# Refining a minibinder against a DUF523 domain-containing protein

The target is a DUF523 domain-containing protein. The site combines exposed loops with hydrophobic side chains from neighbouring strands and helices, bordered by charged residues. All structures here are predicted, and every verdict on binding is computed from them rather than measured.

Target sequence: MNILVSACLLGLNCRYSGDGKYIKELEELKGKVHLIPVCPEQLGGLPTPRNPVELKLGKAFDKEGRDCTEQFCKGAEEVCKLAEYFECTAAILKANSPSCGYGQIYDGSFQGKLIQGNGMTAEILAKRGVKIFSEKNLEELKVCIDEES

Starting binder: DDIERELARLRARAESLGEPARQLFRSYEALIRRIEDERAAALLMRQLRQQLEQYAEAERARRR

Folding the sequences together gives this model.
């Protein structure tokens, strides 16, 4: 079983700030599934570190007003190609991210306000039938994995 | 093995580029060495190479 994972959750320092968000619970999945690490923003050509980005009206703008929409779209396309190649049926994506957030994202004001919505990569993966989990609901994923074994 | 040879080559590239490329290389190297799936390690290696090329391109653009 191949599962996409936001690479920062495995400790890769690919987030906008240049750090990672290592989640030790993912170590419990070793030997049960194959984790396919991706960072859509790096795959889309954005540097690390970089200004934070939020989505507004379908576009991605950084805190200084630069339009990053093309890079976000390219990253989402590259992740979808990997999901198809590896036949990934699930993804563990970083919560609230403008690329990876599912169900909640920041509202584009850079004031910490969450709204209902999906990051660009999460949206495309979900439309293709990939089940989206995050670091916040790994117990649901573990149940799903155990029922398939 | 081929992973060690490629990491050594990319390390030299990152050193010539300086920070933040060196920091990114160290982070990728740490994950590549931990990950057991060779396909995922190869993917991370490709992503690292792409990132270092982007730093090199940005450096060339500044020097012009």
């Amino acid at each position: 079983m191949n599962i996409l994972v936001s690479a920062c959750l495995l400790g890769l320092n690919c987030r906008y700030s240049g750090d990672g968000k290592y989640i030790k619970e993912l170590e419990e999945l070793k030997g049960k599934v194959h984790l396919i690490p991706v960072c859509p923003e790096q795959l889309g050509g954005l540097p690390t570190p970089r200004n934070p980005v939020e989505l507004k009206l379908g576009k991605a703008f950084d805190k200084e007003g630069r339009d990053c929409t093309e890079q976000f779209c390219k990253g989402a396309e590259e992740v979808c190609k990997l999901a198809e190649y590896f036949e990934c049926t699930a993804a563990i994506l970083k919560a609230n991210s403008p690329s990876c957030g599912y169900g909640q994202i920041y509202d584009g004001s850079f004031q910490g306000k969450l709204i209902q919505g999906n990051g660009m990569t999460a949206e495309i993966l979900a439309k293709r039938g990939v089940k989206i989990f995050s670091e916040k609901n790994l117990e649901e994923l573990k149940v799903c994995i155990d029922e398939e074994s | 093995d081929d992973i060690e040879r490629e990491l050594a080559r990319l390390r030299a590239r990152a050193e010539s580029l300086g920070e933040p490329a060196r920091q990114l290389f160290r982070s990728y190297e740490a994950l590549i060495r931990r990950i057991e799936d060779e396909r995922a390690a190869a993917l991370l290696m490709r992503q690292l190479r792409q990132q270092l090329e982007q730093y090199a391109e940005a450096e060339r653009a500044r020097r012009r």

The 64-residue binder engages the site mainly through helices 2 and 3. Helix 2 lies along target Leu10, Leu12 and Asn13, while helix 3 runs from target Phe86 past Pro37 to the loop around Thr48. Each candidate is made from, and compared with, the best design so far. All replacements are in the binder.

## Y28K + D37F + Q50R + Q54S

Binder Tyr28 rests on target Leu12 and hydrogen-bonds to Gln42, while loop residue Asp37 bonds to target His34. On helix 3, Gln50 grazes target Leu43 and Gln54 meets target Gly45.

The modelled interface deteriorates sharply, leaving no reliable pose. Losing the tyrosine's ring and hydroxyl may matter, but the four replacements cannot be separated.

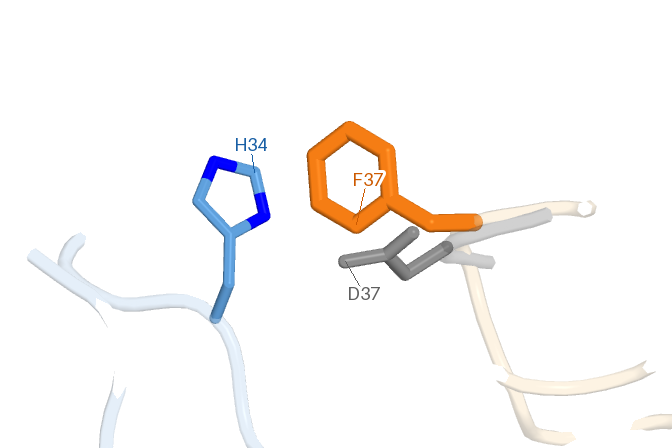
D37F near target His34, overlaid on the earlier pose, with the old side chain gray, the new one orange and target residues blue. Here and below, any dashes link polar atoms that lie close in one sampled model; the text counts only contacts that most of the models share.

## R34V + Q47L + Q50L + Q51L

Binder Arg34 bonds to the backbone of target Leu10 and forms a salt bridge with Glu27. Gln47 and Gln51 bond to the target backbone at Pro37 and Gln42 respectively, and Gln50 brushes target Leu43.

This candidate underperforms badly in silico and cannot be placed with confidence. Valine and leucine side chains cannot hydrogen-bond, so they may leave polar target groups without partners.

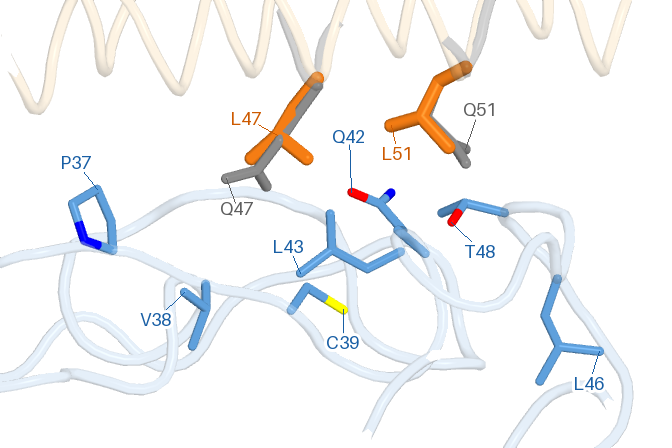
Q47L and Q51L overlaid on the earlier pose, near target Pro37, Gln42, Leu43 and Thr48.

## P20R + I35L + Q47M + Q50R

On helix 2, Pro20 touches target Pro49 and Ile35 has no consistent partner. On helix 3, Gln47 contacts target Pro37 and Leu43, which Gln50 only skims.

The modelled interface improves, and all four replacements are carried forward. Arg20 still meets target Pro49, Leu35 reaches Pro37, and Met47 settles against Val38, Cys39 and Leu43. Arg50 bonds to the target Leu43 backbone and pairs with Glu78, though near the like-charged Lys74. Broader hydrophobic packing plausibly helps, but this comparison credits no single replacement.

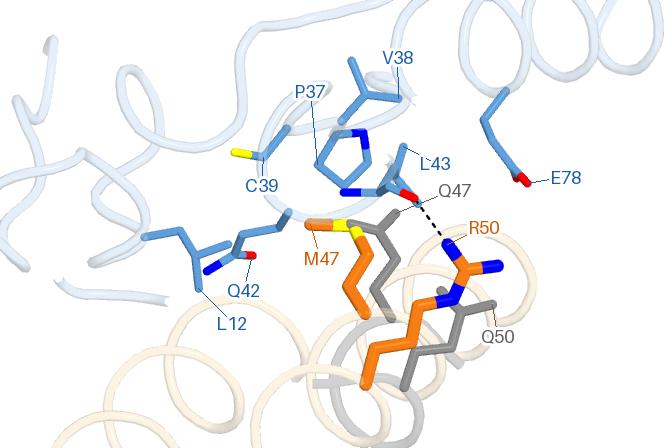
Q47M and Q50R with target Val38, Cys39, Leu43 and Glu78.

## Q54T

Binder Gln54 now bonds to the backbone of target Gly45 and leans on Pro47.

The modelled interface is essentially unchanged, so glutamine stays. Threonine retains only the Pro47 contact, suggesting that the hydrogen bond is dispensable.

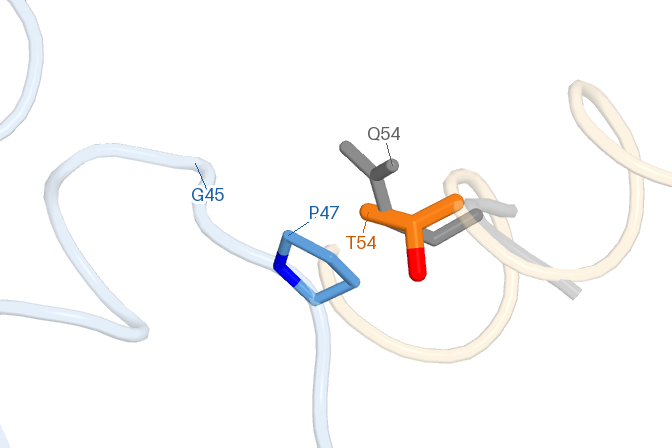
Q54T beside target Gly45 and Pro47.

## L24K + R39K + R50H + Q54E

Binder Leu24 grazes target Asn13, and Arg39 lies against target Phe86. Arg50 engages target Leu43 and Glu78, and Gln54 contacts target Gly45 and Pro47.

In silico, the candidate underperforms severely, with no dependable pose. New charges at positions 24 and 54 could be poorly accommodated beside uncharged loop residues, though the cause is unresolved.

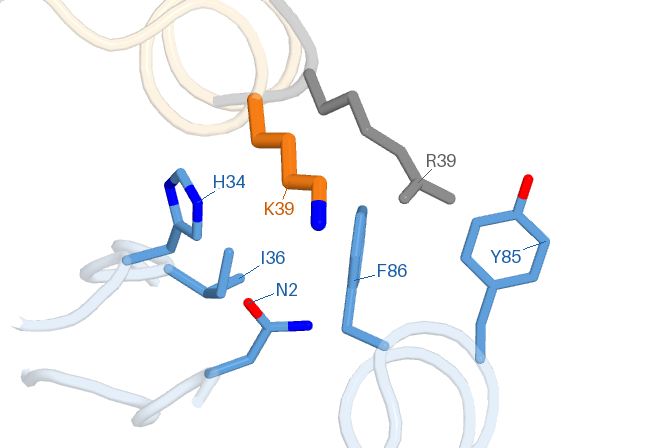
R39K near target Asn2, His34 and Phe86.

## L35I

Binder Leu35, at the end of helix 2, touches target Pro37. This replacement restores the starting residue.

The modelled interface deteriorates, and leucine is retained. Isoleucine still touches target Pro37, but binder Ala40 loses that contact and Arg34 loses its bonds to target Glu27 and Lys30. Branching closer to the backbone probably disturbs the fit of these neighbours.

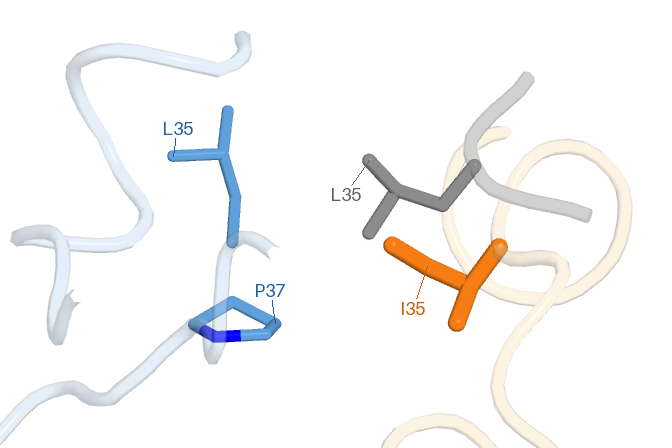
L35I beside target Leu35 and Pro37.

## Y28F + R39F + R50F + Q54E

Binder Tyr28 contacts target Leu12 and Gln42, and Arg39 meets target Phe86. Arg50 reaches target Leu43 and Glu78, while Gln54 sits against target Gly45 and Pro47.

The result is a steep deterioration of the modelled interface, without a trustworthy pose. The phenylalanines remove polar groups, including the hydroxyl that suited target Gln42, and Glu54 adds a charge. Any of these could contribute.

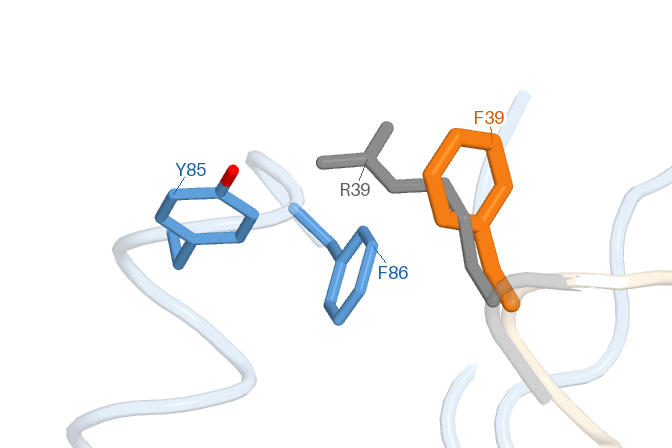
R39F beside target Tyr85 and Phe86.

## Q51L

Binder Gln51 nestles against target Gln42 and Pro47, bonding to the backbone of Leu46 and Thr48 and to the Thr48 side chain.

This replacement alone underperforms drastically in silico, and no convincing pose remains. Leucine has similar bulk but no amide, so the hydrogen bonds probably anchor this loop. The same replacement may explain the earlier setback that included it.

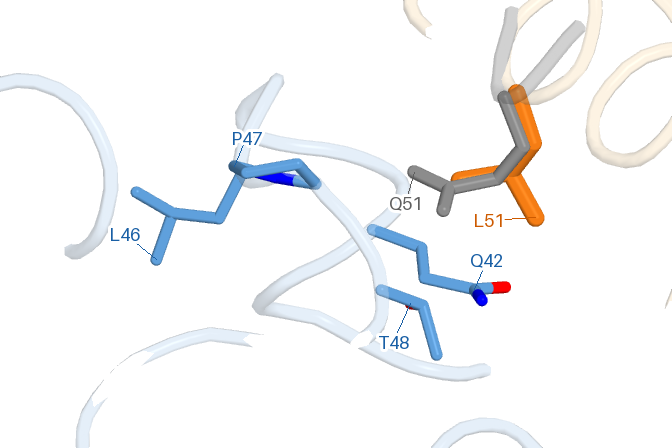
Q51L overlaid on the earlier pose, among target Gln42, Leu46, Pro47 and Thr48.

## L43V + Q54V

Both positions lie on helix 3. Binder Leu43 touches target Leu82, and Gln54 contacts target Gly45 and Pro47.

The pair outperforms the best design so far in silico and is adopted. Val43 reaches both target Leu82 and Phe86, and Val54 rests on target Gly45 and Pro47. Binder Asp37 and Arg39 also gain bonds to target His34. Compact side chains may seat the helix better, although neither valine is tested alone.

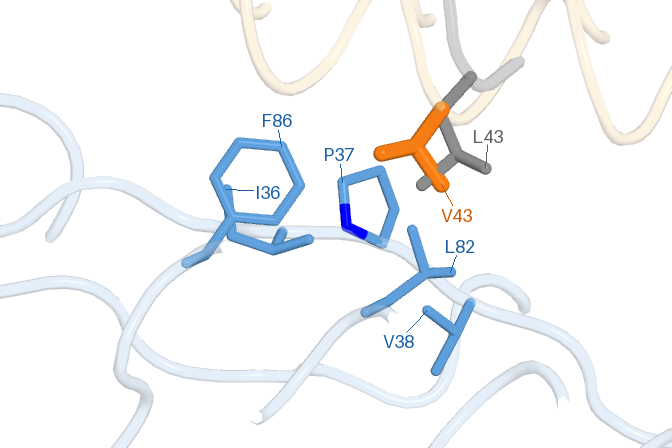
L43V with target Pro37, Leu82 and Phe86.

## R39K + R50Q

Binder Arg39 bonds to target His34 and lies against Phe86. Arg50 now rests on target Leu43 and Gly45.

The modelled interface holds about level, and both arginines stay. Lys39 bonds to target Asn2 and touches His34, Ile36 and Phe86, while Gln50 keeps the contact with target Leu43. Neither arginine appears essential.

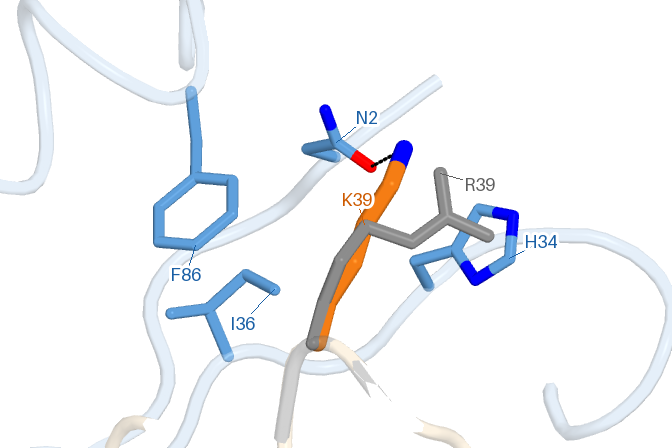
R39K with target Asn2, His34, Ile36 and Phe86.

## D37G

Binder Asp37, in the loop between helices 2 and 3, hydrogen-bonds to target His34.

Performance in silico hardly moves, so aspartate remains. Glycine makes no lasting contact, and binder Arg39 loses its bond to target His34 while gaining contact with Ile36. The bonds to this histidine seem to contribute little.

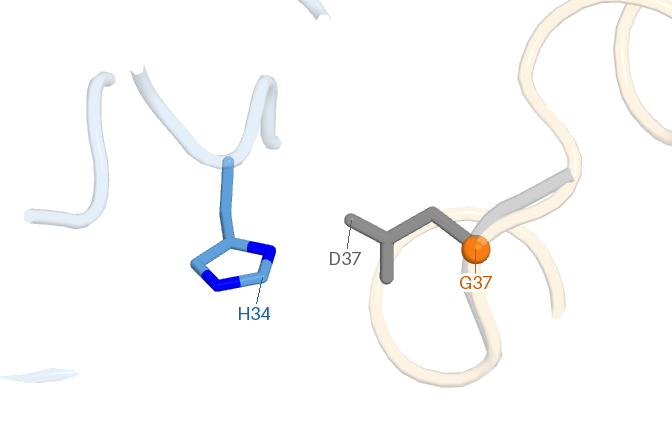
D37G beside target His34.

## R20H + L31Y

On helix 2, Arg20 skims target Pro49 and Leu31 sits against target Leu10.

The modelled interface deteriorates heavily. His20 touches target Pro49, and Tyr31 contacts target Leu10 and Leu12 and bonds to the Leu10 backbone. However, binder Arg34 loses its bonds to target Leu10, Glu27 and Lys30. The large ring may displace that arginine, although a role for His20 cannot be excluded.

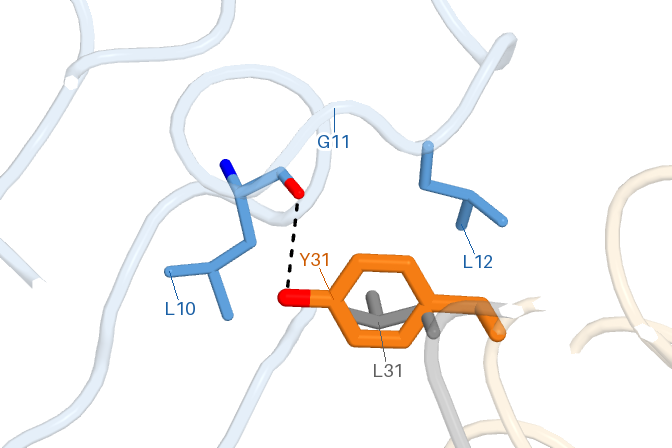
L31Y against target Leu10, Gly11 and Leu12.

## Y28D + L35Y

Binder Tyr28 contacts target Leu12 and Gln42, and binder Leu35 touches target Pro37.

This candidate underperforms by a wide margin in silico. Asp28 still meets target Leu12 but lacks the Gln42 bond. Tyr35 leaves target Pro37 and bonds to the Leu10 backbone, which binder Arg34 releases. Binder Ser27 also loses target Asn13. A charge against leucine and a bulky ring beside Arg34 could both unsettle helix 2.

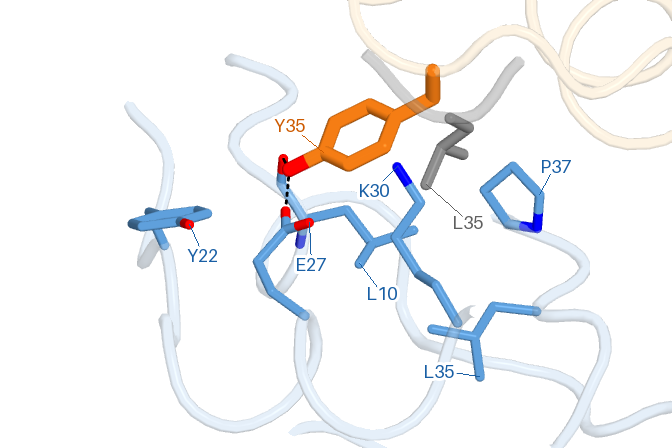
L35Y among target Leu10, Glu27, Lys30 and Pro37.

## L24Q

Binder Leu24, on helix 2, makes only glancing contact with target Asn13 and Gln42.

The modelled interface improves, and this becomes the best design so far. Gln24 bonds to the target Asn13 backbone and to Gln42, and touches Thr48. A neutral amide probably suits these polar surroundings because it can both donate and accept hydrogen bonds.

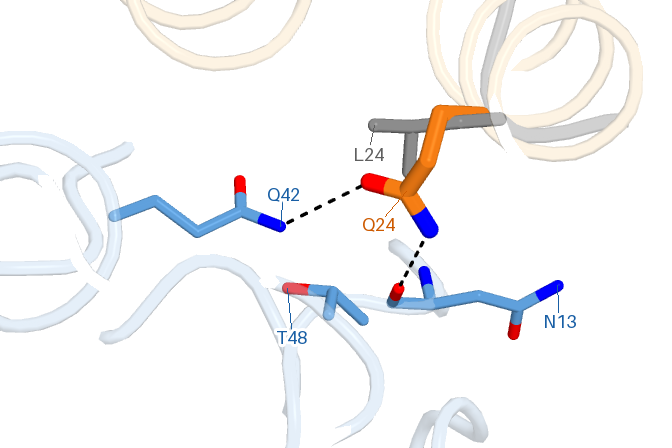
L24Q with target Asn13, Gln42 and Thr48.

## R39K

Binder Arg39 bonds to target Asn2 and His34 and lies against His34 and Phe86.

The two designs perform about equally in silico, and arginine stays. Lysine gives up the His34 bond but preserves the other contacts, suggesting that either long, basic side chain serves here.

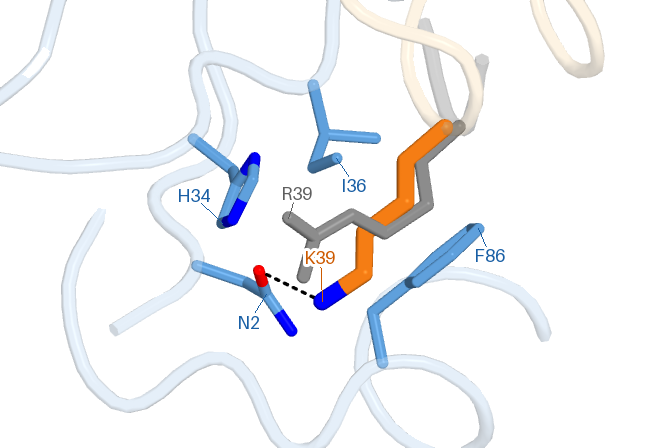
R39K near target Asn2, His34, Ile36 and Phe86.

## R20Y + L31V + L44I + R50P

Binder Arg20 touches target Pro49, Leu31 meets target Leu10 and Leu12, and Leu44 rests on target Pro37. Arg50 contacts target Leu43 and Gly45.

The modelled interface shows no clear change, and the candidate is set aside. Tyr20 keeps target Pro49, Val31 adds Gly11, and Ile44 adds Leu12. Pro50 has no stable partner, and binder Gln24 loses target Gln42 and Thr48. Gains and losses may cancel.

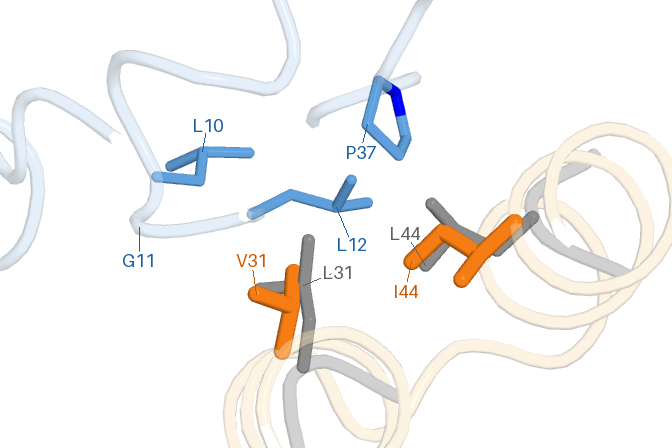
L31V and L44I with target Leu10, Gly11, Leu12 and Pro37.

## What this target wants from a binder

The best design overall carries P20R + L24Q + I35L + L43V + Q47M + Q50R + Q54V. It far outperforms the starting binder in silico, with a confidently predicted interface.

Best binder: DDIERELARLRARAESLGERARQQFRSYEALIRRLEDERAAAVLMRMLRRQLEVYAEAERARRR

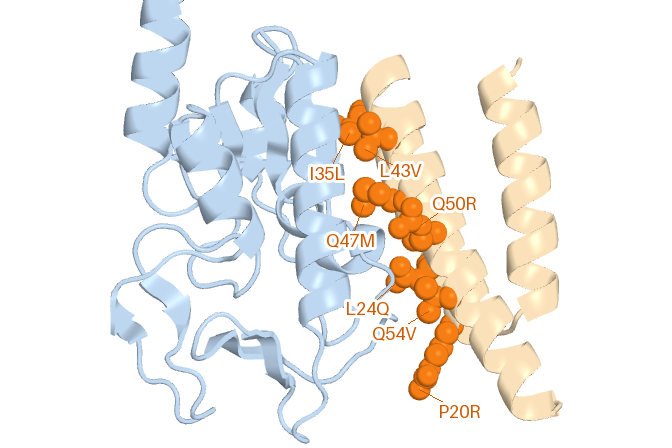
The whole final complex, with the target pale blue, the binder pale orange and the side chains that differ from the start as orange spheres.

The predictions favor neutral amides facing the target's loops: binder Gln51 at target Leu46 and Thr48, and binder Gln24 between target Asn13 and Gln42. They also favor leucine over isoleucine at binder position 35. Single replacements support each of these preferences.

Evidence from combined replacements favors keeping binder Tyr28 against target Leu12 and Gln42, and leaving Arg34 room to reach target Leu10 and Glu27. The preferred designs pack with aliphatic side chains at binder positions 31 and 44, methionine at 47, and valines at 43 and 54. Binder positions 20, 37, 39 and 50 appear more tolerant.

Above all, the predictions argue against trading binder Gln51's hydrogen bonds for hydrophobic bulk. Less directly, they discourage tyrosine at binder positions 31 and 35, and new charges at 24, 28 and 54.